The starting design was an antibody Fv, a pair of heavy and light variable domains, set against a ParE-like toxin from a type II ParDE toxin-antitoxin system of Algoriphagus.

Starting design: VH: QVQLTESGPGLVAPSQSLSITCTVSGFPVKSGSYHWVRQPPGKGLEWLVVIYRYDYKEYNSALKSRLSISKDNSKSQVFLKMNSLQTDDTAMYYCARNVAMDYWGQGTTLTVSS VL: DIELTQSPATLSVTPGDSVSLSCRASQSVRFYLHWYQQKSHESPRLLIKYAKILASGIPSRFSGSGSGTDFTLSINSVETEDFGMYFCQQSGDAPFTFGGGTKLEIK

Target: MAERERFKVILTRSSILRFKDEIFPYLLDNFTAKRVLEIEEELFEKVDSLEFFPYRSTREASLIDDPKEFRFLLYQASQKFELKILFYIDELEKKVYVTDFFHTLKDPSKIKSN

Predicted complex (target, then binder):
Amino acid sequence: MAERERFKVILTRSSILRFKDEIFPYLLDNFTAKRVLEIEEELFEKVDSLEFFPYRSTREASLIDDPKEFRFLLYQASQKFELKILFYIDELEKKVYVTDFFHTLKDPSKIKSN
Amino acid sequence: QVQLTESGPGLVAPSQSLSITCTVSGFPVKSGSYHWVRQPPGKGLEWLVVIYRYDYKEYNSALKSRLSISKDNSKSQVFLKMNSLQTDDTAMYYCARNVAMDYWGQGTTLTVSS
Amino acid sequence: DIELTQSPATLSVTPGDSVSLSCRASQSVRFYLHWYQQKSHESPRLLIKYAKILASGIPSRFSGSGSGTDFTLSINSVETEDFGMYFCQQSGDAPFTFGGGTKLEIK
Repeated sequence: MAERERFKVILTRSSILRFKDEIFPYLLDNFTAKRVLEIEEELFEKVDSLEFFPYRSTREASLIDDPKEFRFLLYQASQKFELKILFYIDELEKKVYVTDFFHTLKDPSKIKSN
Repeated sequence: QVQLTESGPGLVAPSQSLSITCTVSGFPVKSGSYHWVRQPPGKGLEWLVVIYRYDYKEYNSALKSRLSISKDNSKSQVFLKMNSLQTDDTAMYYCARNVAMDYWGQGTTLTVSS
Repeated sequence: DIELTQSPATLSVTPGDSVSLSCRASQSVRFYLHWYQQKSHESPRLLIKYAKILASGIPSRFSGSGSGTDFTLSINSVETEDFGMYFCQQSGDAPFTFGGGTKLEIK
């Protein structure tokens, strides 16, 4: 069986703070406690998937000129709640840096790129 | 069923280093965050350090210079190391899962004595 | 560091009484406040998470309220198994400090 190339997935401080200070509170206000736990698990399963084949993803148009070549995956929990999982790839060190969890119905100028 | 079990040296001389292992069963260690918390005999709880998904870490600033935390996903283990032990580091040491600490180990006692 | 002040330090009650335990934070932790019970010779047990959400397997006589800096754990009709220590903990900003505890004891 051919081995898949493995990347180490890293959450930056900005992505952690976005989740803790904005996304998780939003979930608690808008979903049942049971559903919040399911959403968290599903979201981080999607993040875990970046460990393999991270280039399958789409380039982030609002950051198209950034030399880090930002990409995203989408996670949707309901018709009204969809997140961009914003990331870039360090090919030399085989790392994927997740920089933001961005609620797609919000102003994209607020995406965190650090 | 999720279980956390701490193991450590029990008795250590001053100035030496502590290494404690938390073994996690019933849950993938990569999928959670893990805290170390200590409790001196007859006293309250002191939070030490956390390791999150994807190895992001936060430390009790008063102890940061002496602490390190790591995990091994393949062994389902979380490790605490503490250097330069003194007698006032004598305590019960617990590992706990998640931000709201919903699972705790039974604890392991560390005595720092000559 | 965010300081959590629990009051009273000791609360002596008879089974069947209803009680409230206070936790005050030195600065806002929003809803990032959790309550734990610790009985003699046992590990802490999560009771309430995020100020007001009952943890799995915890009896409904326990409830939490508050936000920001002032939080309350309420026990409606205390049972004999409820005696022990109660700690609050904040997760708003590291270090994720604990309060000093309230001892709930039989009168």

All structures and binding effects described here were computed, not measured. Numbering runs sequentially along each chain rather than by an antibody scheme, and binder residues are marked heavy or light.

Heavy CDR2 covered a largely hydrophobic patch where a target strand meets a helix, with heavy Y54 at its centre, flanked by heavy R53 and Y56. The light loops lay along the helical stretch from target K20 to L28. Each variant was built on, and compared with, the best design so far, called the template.

The first variant combined heavy Y54M/Y56I with light S91E. Heavy Y54 had packed against target V9, L11, F44, V47 and D48, heavy Y56 had touched target R13 and I16, and the light S91 backbone had hydrogen-bonded to target K20. In predicted binding, the template had a large advantage. The variant could not be placed reliably. Losing two aromatic rings may have been costly, but the three effects could not be separated.

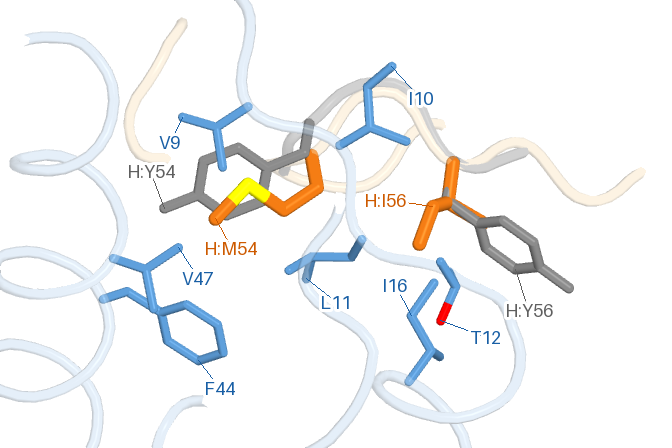
Heavy Y54M/Y56I laid onto the template's pose, with old side chains gray, new ones orange, and target residues including L11, I16 and F44 blue. Dashes in these pictures mark polar contacts in a single prediction; the text counts only contacts that most of the models share.

Heavy S31T added a methyl group to a CDR1 residue with no stable target contact. Afterwards, the binder was predicted to hold the target more loosely than the template did. No dependable pose emerged, and the contacts did not explain the loss.

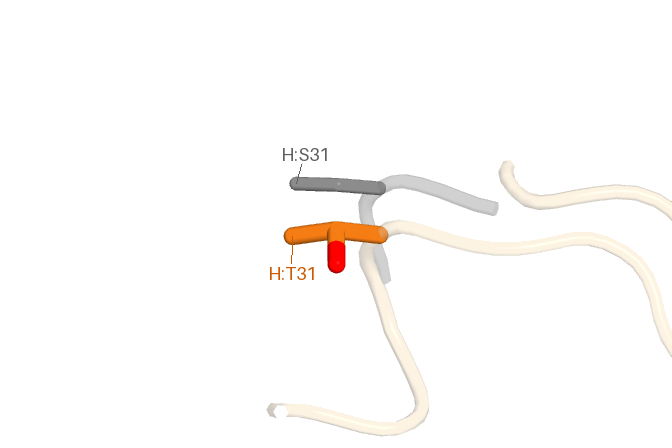
Heavy S31T, with no target residue close enough to draw.

Heavy Y56D replaced the tyrosine that hydrogen-bonded to target R13 and rested on I16. The computed outcome was a strongly destabilized complex, with no trustworthy pose. An acid near an arginine can look attractive, but aspartate was probably too short and polar to replace the ring against target I16.

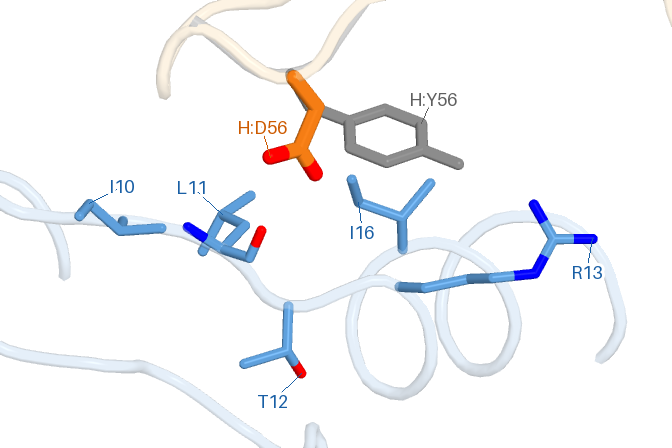
Heavy Y56D laid onto the template's pose, near target L11, R13 and I16.

Light G92N gave a side chain to a CDR3 glycine whose backbone hydrogen-bonded to target K20. The model said this strengthened the interface, and the variant became the template. The backbone bond persisted, while light R30 exchanged a hydrogen bond to the backbone of target D21 for a salt bridge with that residue. Asparagine allows less backbone freedom than glycine and may have steadied the loop.

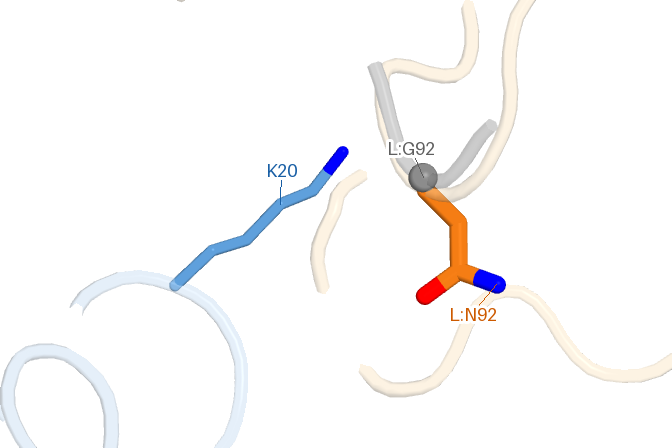
Light G92N beside target K20.

Heavy R53K/Y56D came together with light F31L. In the template, heavy R53 formed salt bridges with target E40 and E41 and lay against F44, heavy Y56 rested on target I16, and light F31 covered target P25 and L28. The model suggested far lower affinity than before and offered no reliable pose. Heavy Y56D, already damaging alone, could have been enough to account for this.

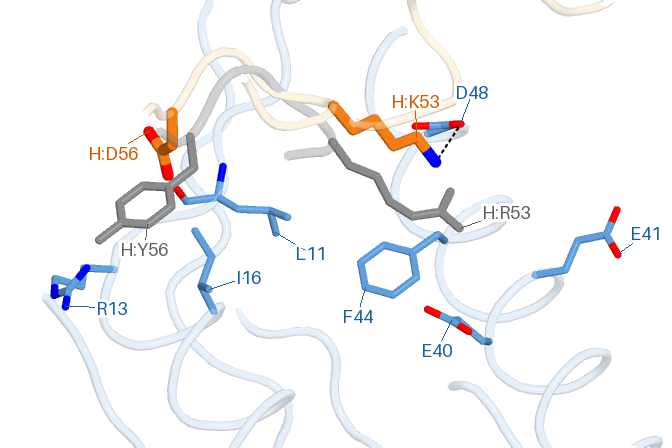
Heavy R53K/Y56D with target R13, I16, E40, E41 and F44.

Heavy Y54F was joined by light R30Y/D93E. Besides its packing, heavy Y54 had hydrogen-bonded to target D48 and the F44 backbone. Light R30 had paired with target D21, and light D93 had grazed target K20. In short, binding was expected to be much worse. The new contacts were uncertain. Removing the light R30 salt bridge was a plausible cause, though no variant isolated it.

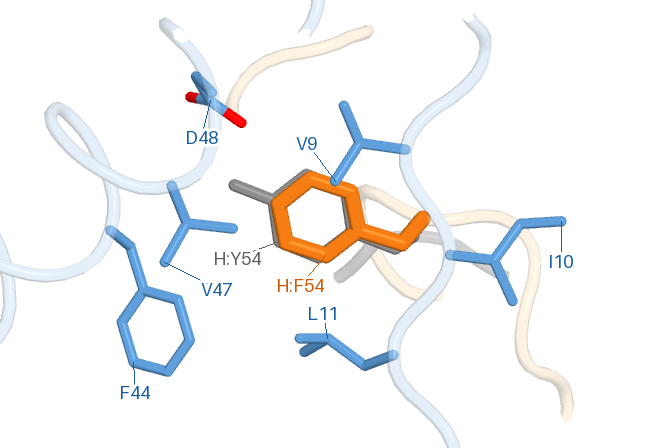
Heavy Y54F among target V9, L11, F44, V47 and D48.

Another variant paired heavy Y56D with light Y32L/I53W. Heavy Y56 had leaned on target I16, light Y32 had packed against target K20 and bonded to its backbone, and light I53 had just reached target L28 and A33. Predicted binding favored the template by a wide margin. No clear placement emerged, and with heavy Y56D present, little could be learned about either light mutation.

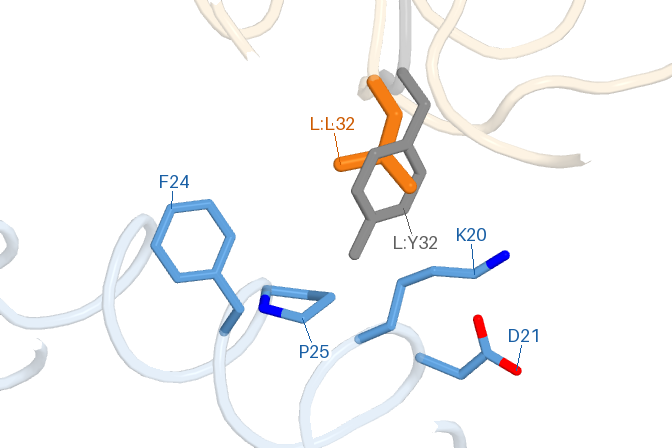
Light Y32L near target K20, D21, F24 and P25.

Heavy Y54M with light F31G/D93E changed the ring on the patch around target F44, the ring over target P25 and L28, and the acid skimming target K20. The modelled binder held on far more loosely than the template, and its position was uncertain. Lost packing on both chains was a likely contributor, since methionine lacks a broad flat face and glycine has no side chain to pack.

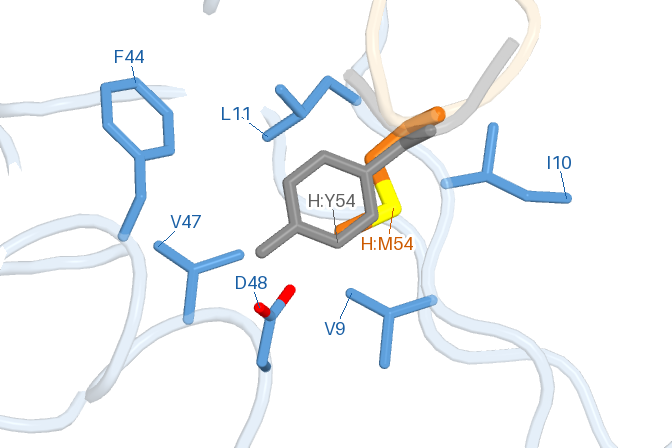
Heavy Y54M among target V9, L11, F44, V47 and D48.

Heavy V99N put a polar amide in place of a CDR3 valine that made no lasting contact with the target. The mutation stabilized the modelled complex and was carried forward. Heavy N99 made no lasting contact either, so any explanation, such as a change in loop shape, lay outside the contacts.

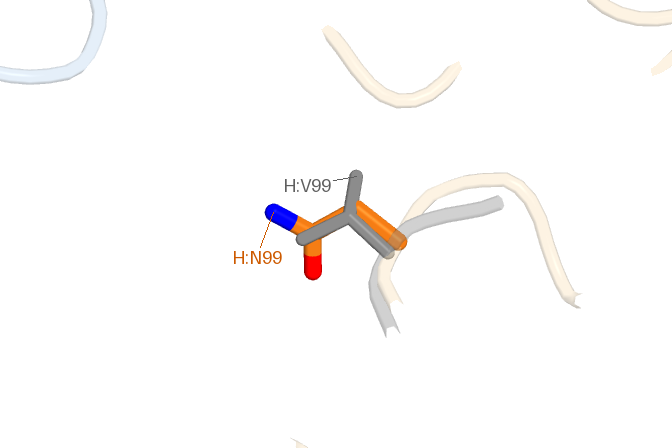
Heavy V99N, with no target residue within drawing distance.

Light Y32S shortened the CDR1 tyrosine that lay against target K20 and hydrogen-bonded to its backbone. According to the model, the interface weakened greatly. The serine made no consistent contact, and the binder shifted. The hydrogen bonds from light S91 to target K20 and from heavy Y54 to the target F44 backbone disappeared, as did a salt bridge between heavy K30 and target D48. Losses across both chains suggested that this tyrosine helped position the whole Fv.

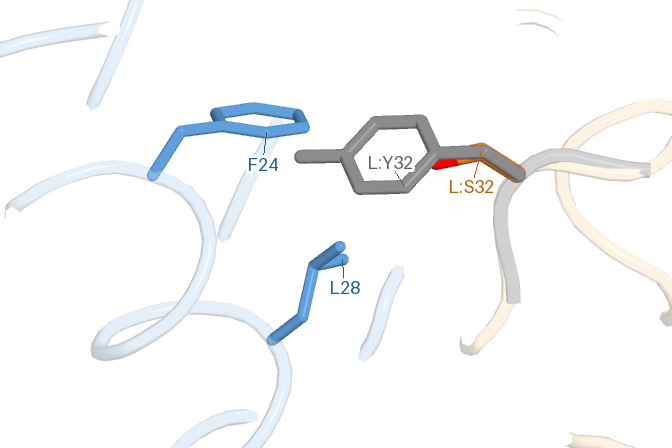
Light Y32S, with the old binder laid onto the new pose near target F24 and L28.

Light F31L, this time alone, exchanged the ring over target P25 and L28 for a branched aliphatic side chain. The model left affinity about where it was, and the template stayed. Leucine covered the same residues, although heavy K30 lost its salt bridge with target D48. This nonpolar spot apparently did not require an aromatic ring.

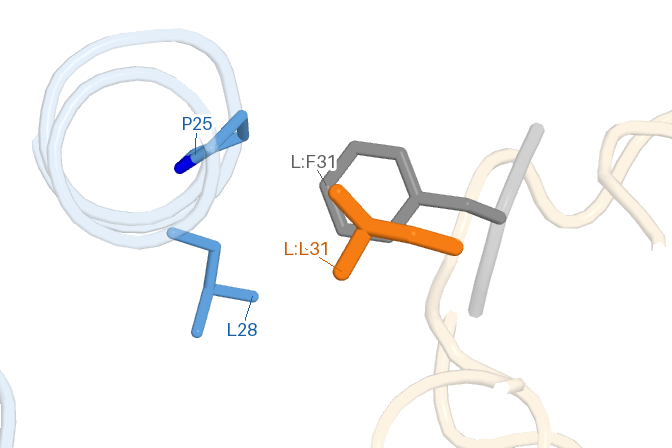
Light F31L against target P25 and L28.

Light Y50K replaced the CDR2 tyrosine resting on target F24 and L28. The prediction, in brief, was much worse binding. No reliable pose was found, but a flexible, charged lysine would be a poor partner for two hydrophobic residues, because burying its charge means stripping away water with little in return.

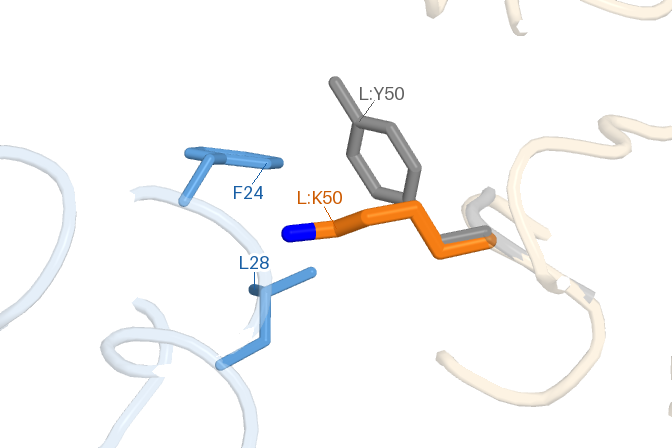
Light Y50K laid onto the template's pose beside target F24 and L28.

Heavy Y56W and light R30Y/I53W introduced three new aromatic side chains. Heavy Y56 had contacted target R13 and I16, light R30 had paired with target D21, and light I53 had packed against target L28. The template came out far ahead in computed binding. With the variant's placement unresolved, crowding by the tryptophans and loss of the salt bridge both remained possible causes.

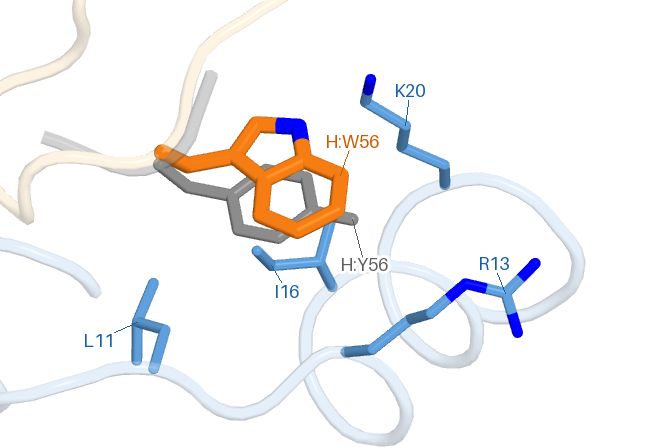
Heavy Y56W near target L11, R13, I16 and K20.

Heavy K30E reversed the charge of the CDR1 lysine that formed a salt bridge with target D48. The binder was then predicted to grip far more loosely than the template, with no settled pose. Since that bridge had vanished at little cost with light F31L, repulsion from the acidic target helix seemed a better explanation than the missing bridge alone.

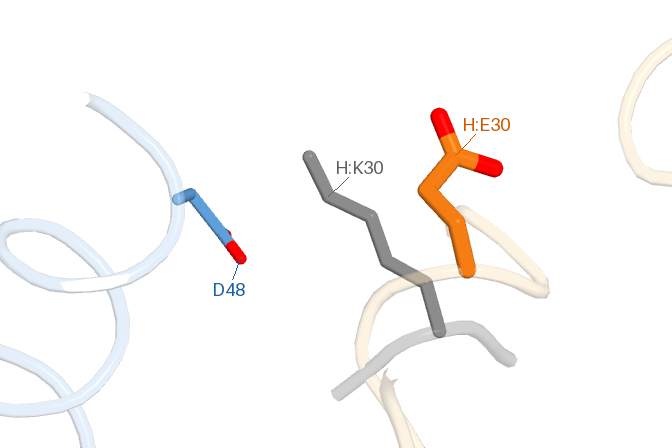
Heavy K30E beside target D48.

Heavy Y54R put a positive charge where tyrosine had covered target V9, L11, F44 and V47 and bonded to D48. This severely destabilized the modelled complex and left its geometry uncertain. Arginine could in principle pair with target D48, but it probably suited the surrounding hydrophobic surface poorly.

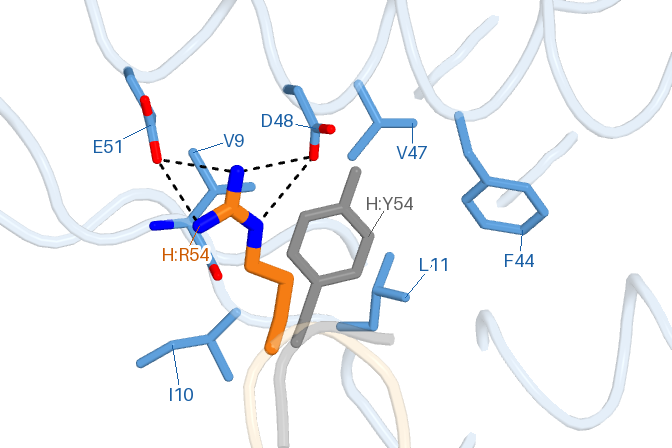
Heavy Y54R among target V9, L11, F44, V47, D48 and E51.

Heavy K57I was combined with light F31I/D93E. Heavy K57 had no regular target partner, light F31 covered target P25 and L28, and light D93 brushed target K20. The model reported a stronger interface, and all three mutations entered the template. Heavy I57 still had no regular partner, light I31 only grazed target L28, light E93 brushed target K20, and heavy K30 lost its bridge to target D48. These contacts did not explain the gain, and no single mutation could be credited.

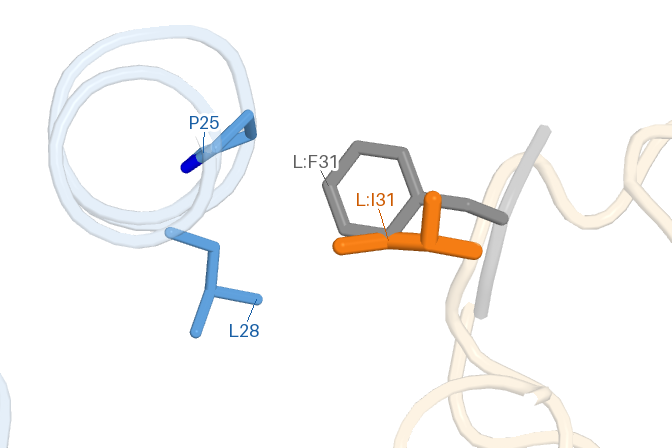
Light F31I near target P25 and L28.

Heavy Y54F/Y56H was tried with light F96Y. Heavy Y54 had filled its patch and bonded to target F44 and D48, heavy Y56 had engaged target R13 and I16, and light F96 had scarcely reached target K20. Predicted affinity stayed about level, so the template was kept. Heavy F54 retained the packing without the hydrogen bonds, and heavy H56 touched only target I16. Meanwhile, light Y96 hydrogen-bonded to target K20, heavy R53 gained a salt bridge with target D48, and light I31 settled onto target L28. Gains and losses may have cancelled.

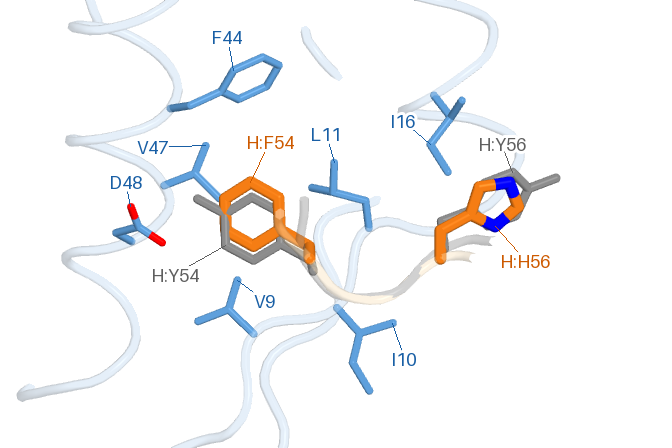
Heavy Y54F/Y56H with target V9, L11, I16, F44 and D48.

Heavy S31T/Y54F/N98D altered each heavy CDR. Heavy S31 had lightly touched target E41, heavy Y54 had made its usual packing and hydrogen bonds, and heavy N98 had no persistent contact. In short, better binding was expected, and the variant became the template. Heavy F54 packed against target V9, L11, F44, V47 and D48, while heavy T31 and D98 made no stable contact. Again, heavy R53 bridged to target D48 and light I31 packed against target L28. The tyrosine hydroxyl thus seemed dispensable, but the gain belonged to the trio, which included a mutation that had been unfavorable alone in the starting design.

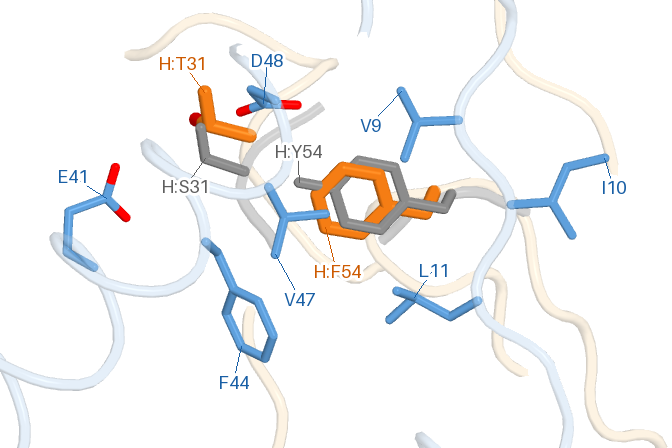
Heavy S31T/Y54F with target V9, L11, E41, F44 and D48.

That variant was the best overall, with a confidently modelled interface and far better predicted binding than the start. It carried heavy S31T/Y54F/K57I/N98D/V99N and light F31I/G92N/D93E.

Final design: VH: QVQLTESGPGLVAPSQSLSITCTVSGFPVKTGSYHWVRQPPGKGLEWLVVIYRFDYIEYNSALKSRLSISKDNSKSQVFLKMNSLQTDDTAMYYCARDNAMDYWGQGTTLTVSS VL: DIELTQSPATLSVTPGDSVSLSCRASQSVRIYLHWYQQKSHESPRLLIKYAKILASGIPSRFSGSGSGTDFTLSINSVETEDFGMYFCQQSNEAPFTFGGGTKLEIK

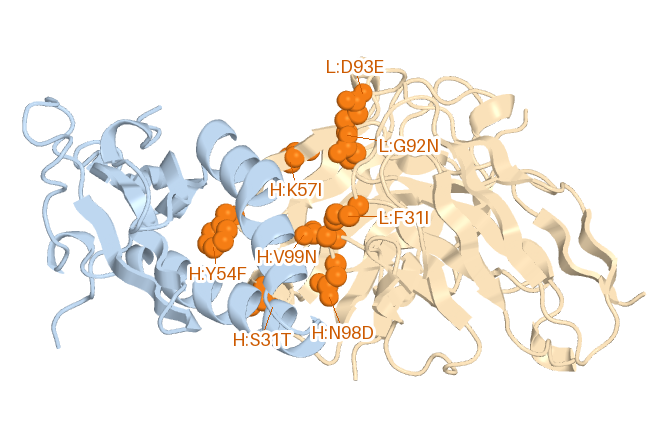
The final complex, with the target pale blue, the binder pale orange, and side chains that differ from the start as orange spheres.

On the heavy side, the predictions favored an aromatic ring at heavy 54, phenylalanine or tyrosine, over target V9, L11, F44 and V47. They favored tyrosine at heavy 56 against target R13 and I16, although histidine was tolerated in one combination. Complementary charges bordered this patch in the final model: heavy R53 with target E41 and D48, heavy D55 with target K8, and heavy K30 with target E51, despite the nearby positive charge of target R6.

On the light side, they favored light Y32 against target K20 and F24, light Y50 on target F24 and L28, and a hydrophobic residue, not necessarily aromatic, at light 31. Light R30 paired with target D21, light I53 rested on target A33, and the backbones of light S91 and N92 held target K20.

The clearest things to avoid were arginine at heavy 54, aspartate at heavy 56 and lysine at light 50, each a charge in place of a packed ring, along with serine at light 32 and an acid at heavy 30. Overall, the predictions favored keeping the central aromatic rings and matched charges while varying the residues around them, where a mutation's value could depend on the others present.